Changing a minibinder against the addiction module toxin RelE

The target is the addiction module toxin RelE from unclassified Candidatus Omnitrophota, possibly a single domain of it.

Target sequence: MRYQLVFTSRAKKDLNRLPASLLDRFTKAFEQIARDPYCGKALKGELHNLFSYRMGDYRIIYQIEKNKVTVIVLKIGHRKDVYK

Starting binder sequence: DDREIFTPFTFPKRLPDGRIAELTGFFIQSEDEPPRVQILFAKGIKPDDAREVIIALARELEREMPGAIPDFEAFIEQGVRELKKYLKKLEEQ

All structures and outcomes here are model predictions, not experimental measurements.

Q: How would you categorise E31->P in the binder: affinity-enhancing, affinity-reducing or affinity-neutral?

A: Affinity-enhancing, by prediction. Neither residue makes a lasting contact with the target from this loop, so contacts do not explain the gain. Proline restricts the backbone and may steady the loop. This variant becomes the current lead.

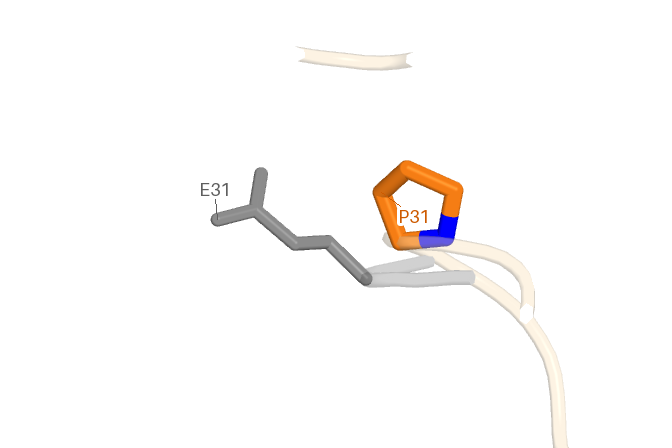
E31->P, with the old side chain gray and the new one orange; target residues, blue in these close-ups, are too distant to appear. Each close-up shows one of several predicted models, with close polar atoms joined by dashes; some don't hold up in repeat predictions, and the text doesn't count them.

Q: Does F41->W weaken or strengthen the binder's association with the target?

A: It is predicted to do neither. On the binder's fourth strand, tryptophan rests against target D24 as phenylalanine does, so the larger ring seems to fit without adding anything. F41 stays.

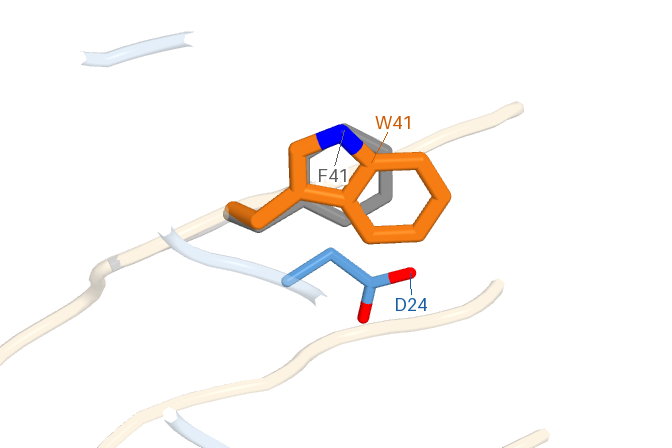
F41->W beside target D24.

Q: What is the verdict on E4->A?

A: Strongly detrimental to predicted binding. Binder E4, in the N-terminal loop, forms a salt bridge with target K12. Alanine cannot, and only grazes target L5, V6 and F7. Binder R3 also loses its bridge to target E65, suggesting that E4 helps position the whole segment. E4 stays.

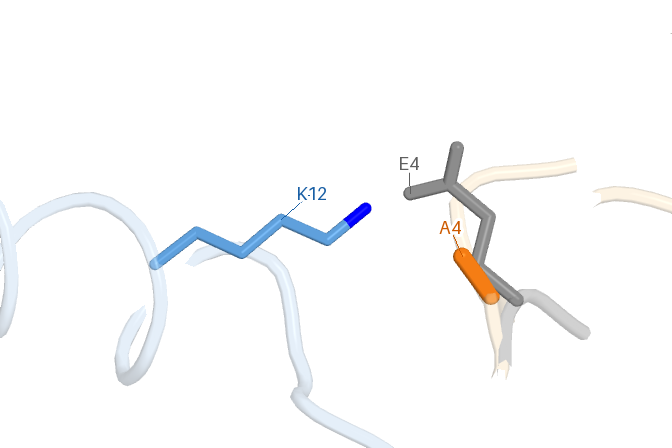
E4->A beside target K12.

Q: How should F41->R rank against the current lead in binding?

A: Far below it, in the prediction. Arginine still lies against target D24 and even adds a salt bridge to it, while binder R3 moves away from the like-charged target K68. Neither shift explains the drop. Perhaps a ring suits this position better than a flexible, charged chain. F41 stays.

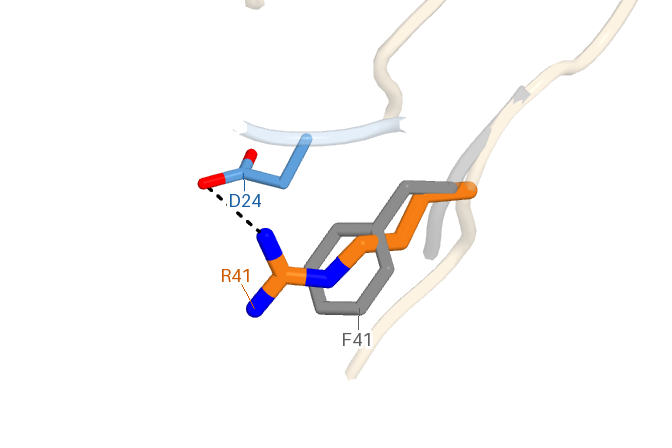
F41->R beside target D24.

Q: Could you tell me whether R3->W tends to improve or spoil binding?

A: It is expected to spoil it badly. Binder R3 lies against target V6 and pairs with target E65, despite the positive K68 nearby. With tryptophan, no reliable bound arrangement emerges. A bulky neutral ring cannot replace the charge pair, which may be the reason. R3 stays.

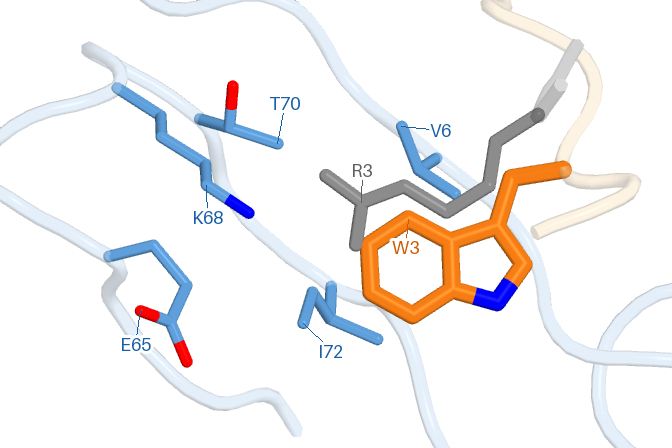
R3->W with target V6, E65, K68, T70 and I72.

Q: Does E4->V/F41->H favour or disfavour binding?

A: It heavily disfavours predicted binding, and the binder cannot be placed with confidence. Valine removes the charge that pairs with target K12, while histidine puts a smaller, more polar ring where F41 meets target D24. The alanine result makes position 4 a suspect, but the two effects cannot be separated. Both changes are dropped.

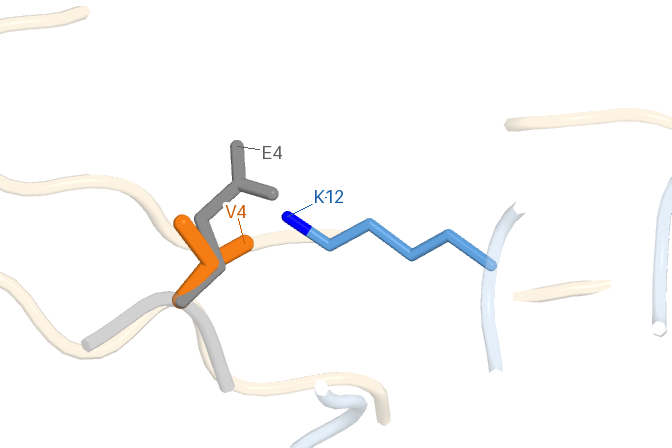
E4->V beside target K12.

Q: Is F6->L/F26->V affinity-enhancing, affinity-reducing or affinity-neutral?

A: Sharply affinity-reducing, as modelled, again with no dependable placement. Binder F6, on the first strand, makes a backbone hydrogen bond with target L5 and nestles against target L5, F7 and K12. Binder F26, on the third strand, meets target F7, L15 and F30. Shrinking both rings probably leaves this largely hydrophobic patch poorly filled, though neither change can be blamed individually. Both are discarded.

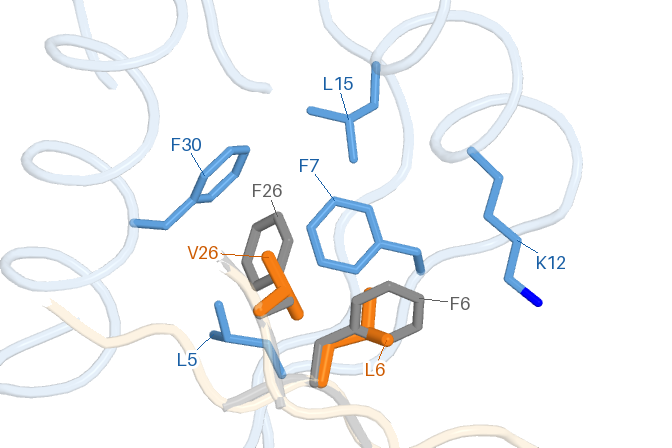
F6->L/F26->V laid onto the earlier design's pose, with target L5, F7, K12, L15 and F30.

Q: Does E22->K weaken or strengthen the association?

A: It strengthens the predicted association. On the binder's second strand, E22 sits near target D24, negative beside negative. Lysine turns that into a salt bridge, which apparently outweighs its own closeness to the positive target K28. This variant becomes the current lead.

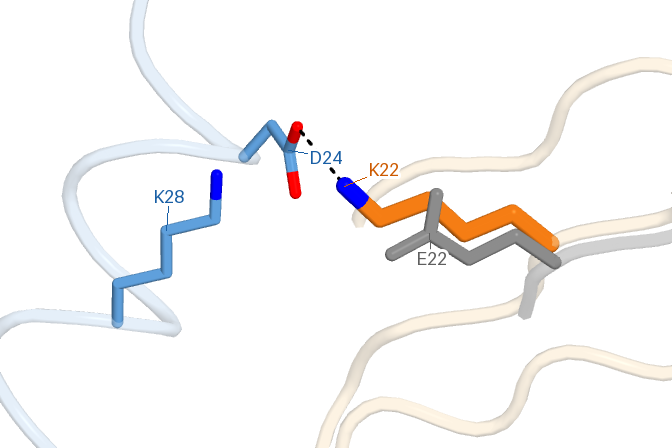
E22->K with target D24 and K28.

Q: And the verdict on F6->Y/F41->Y?

A: Beneficial, by prediction. Binder Y6 keeps the backbone bond to target L5 and the packing against target L5, F7 and K12, while binder Y41 still rests on target D24. Each ring gains a hydroxyl, which may suit a partly exposed site, but the unchanged contacts neither explain the gain nor show which change supplies it. Both join the current lead.

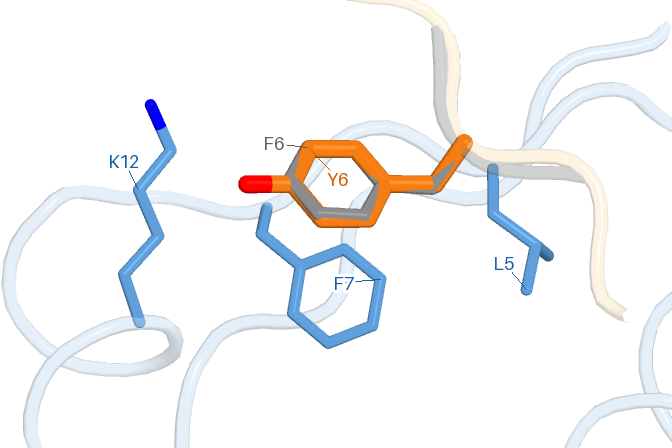
F6->Y with target L5, F7 and K12.

Q: Where should I5->L/T24->A rank against the current lead?

A: Above it in predicted binding. On the binder's first strand, leucine lies against target Q4 as isoleucine does. On the second, alanine gives up the hydrogen bond that T24 makes to target T27 in the current lead, but stays packed against it.

Elsewhere, binder P8 now reaches target A34, binder Q29 hydrogen-bonds to target Q4, and binder E64 forms a salt bridge with target R2. The binder may be settling into a better fit, though neither change can take the credit alone. Both are carried forward.

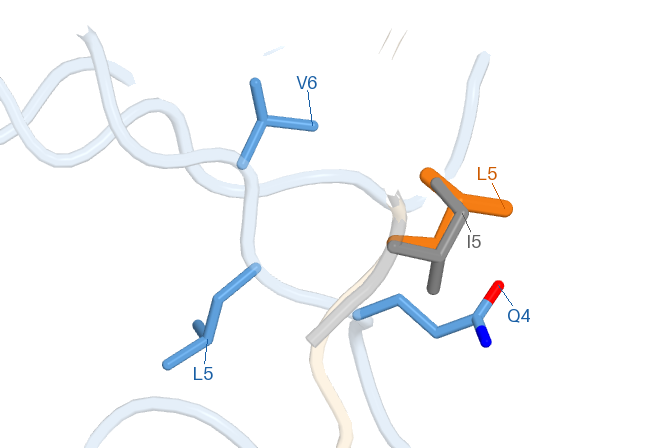
I5->L with target Q4, L5 and V6.

Q: Would you say P47->L improves or spoils binding?

A: It seems to do neither in the prediction. Neither residue engages the target from this spot in the binder's first helix. The bridge from binder E64 to target R2 disappears, which suggests that it is dispensable. P47 stays.

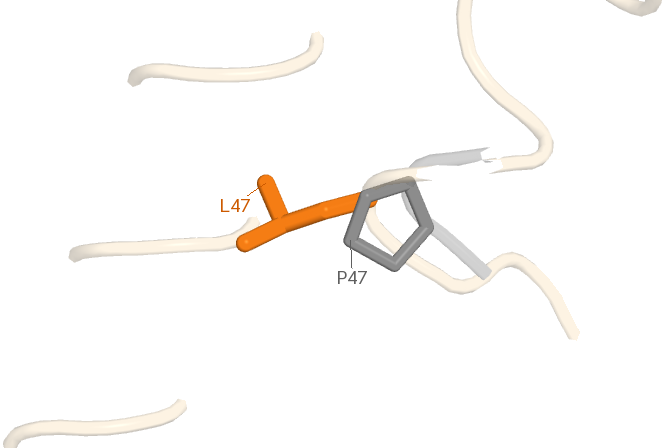
P47->L, with no target residue near enough to draw.

Q: Does F26->L favour or disfavour binding?

A: Neither, as computed. Binder F26 now packs against target F7 and F30, whereas leucine only brushes target L15 and F30. A smaller hydrophobic side chain thus appears tolerable here, at least with a ring still at binder position 6. The current lead keeps F26.

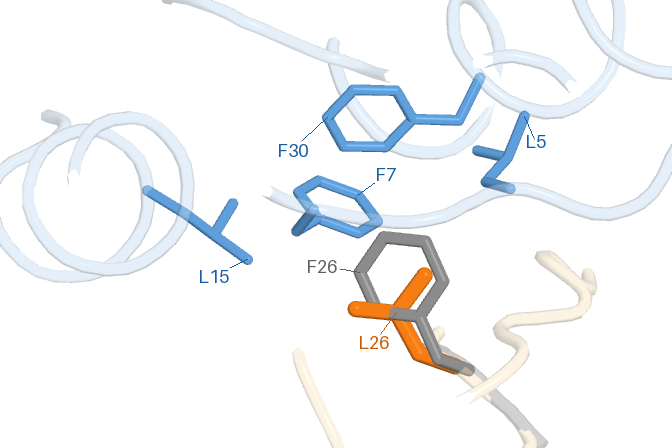
F26->L with target L5, F7, L15 and F30.

Q: Which category fits E62->D: affinity-enhancing, affinity-reducing or affinity-neutral?

A: Affinity-neutral, by prediction. The change shortens an acidic side chain in the binder's first helix and preserves its charge. Neither form holds any contact with the target, and E62 stays.

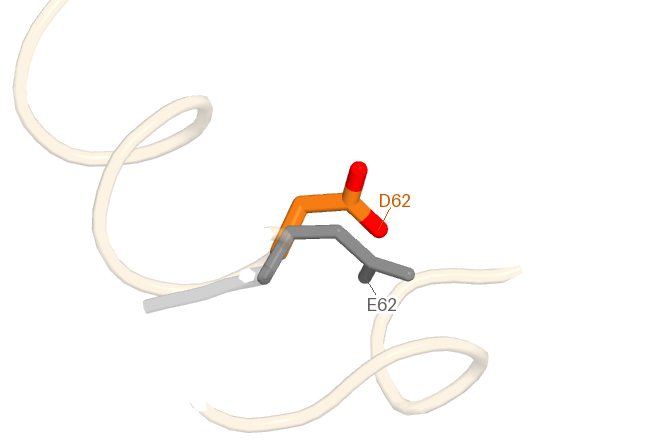
E62->D, with no target residue near enough to draw.

Q: Does L90->A weaken or strengthen the association?

A: Neither is predicted. This position in the binder's second helix has no stable contact with the target before or after, so the lost bulk seems to matter little to the interface. L90 stays.

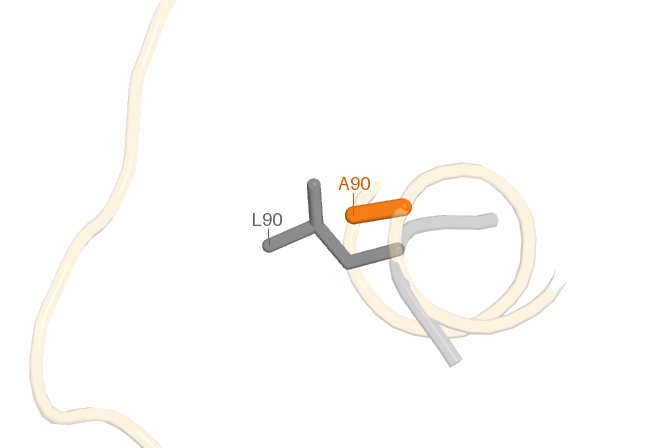
L90->A, with no target residue near enough to draw.

Q: What is the verdict on L40->A?

A: Highly detrimental to modelled binding. Binder L40, on the fourth strand, only skims target L15, L23 and T27, and alanine actually packs against L23. But the binder's N-terminal segment rearranges. Its E4 gains a backbone bond to target F7 and packing against target K12, its Y6 trades packing on target L5 for L15, and its R3 leaves target E65 and K68.

Leucine may be a support that holds the binding face in shape, so the new contacts could reflect a shifted fit rather than a better one. L40 stays.

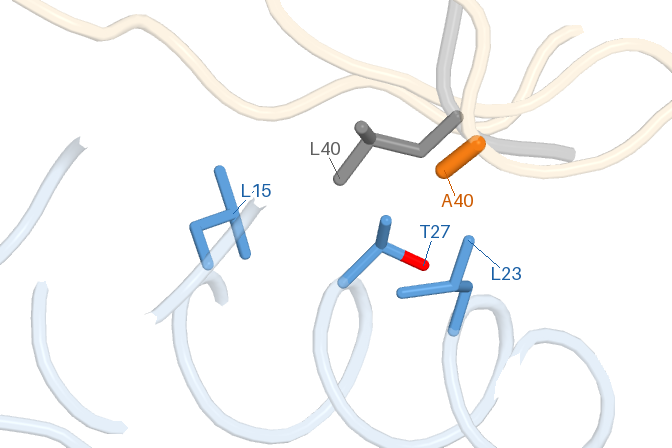
L40->A with target L15, L23 and T27.

Q: How should T7->S rank against the current lead?

A: Level with it in predicted binding. On the binder's first strand, threonine has only a glancing contact with target Q4, while serine hydrogen-bonds to it. An exposed bond may merely replace one with water. T7 stays.

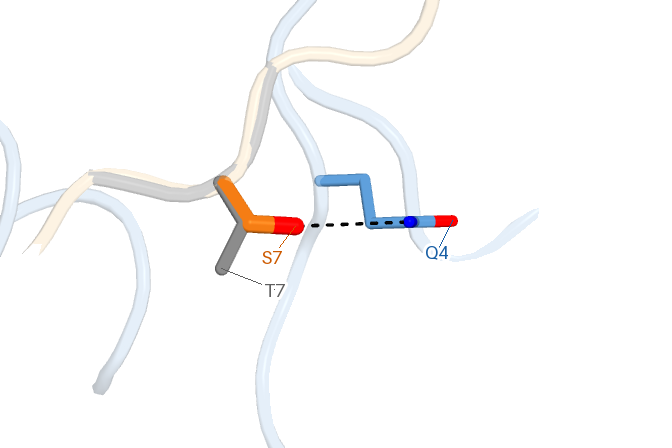
T7->S beside target Q4.

The best design overall is the I5->L/T24->A variant, which also carries E31->P, E22->K and F6->Y/F41->Y. Its predicted binding is far better than that of the start, and its interface is modelled with confidence.

Final binder sequence: DDRELYTPFTFPKRLPDGRIAKLAGFFIQSPDEPPRVQILYAKGIKPDDAREVIIALARELEREMPGAIPDFEAFIEQGVRELKKYLKKLEEQ

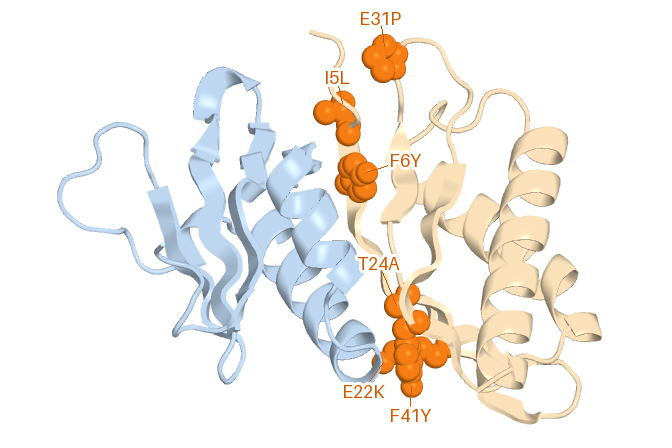
The final complex, with the target pale blue, the binder pale orange and side chains that differ from the start as orange spheres.

What does this target want from a binder? The predictions favor a strand paired with target L5, preceded by a positive residue at binder position 3 for target E65 and a negative one at position 4 for target K12. They favor hydrophobic cover of target L5, F7 and F30, supplied by the binder's ring at 6, proline at 8 and phenylalanine or leucine at 26. Binder T10, never varied, adds hydrogen bonds to target E31.

Near target D24, the predictions favor lysine at binder position 22 and phenylalanine, tyrosine or tryptophan at 41. Proline at binder position 31 helps without touching the target, while the tyrosines at 6 and 41, and leucine at 5 with alanine at 24, are supported only as pairs.

The changes to avoid are removing the charge at binder position 3 or 4, shrinking 6 and 26 together, trimming L40 to alanine and placing arginine at 41. An added salt bridge or hydrogen bond does not by itself ensure better predicted binding.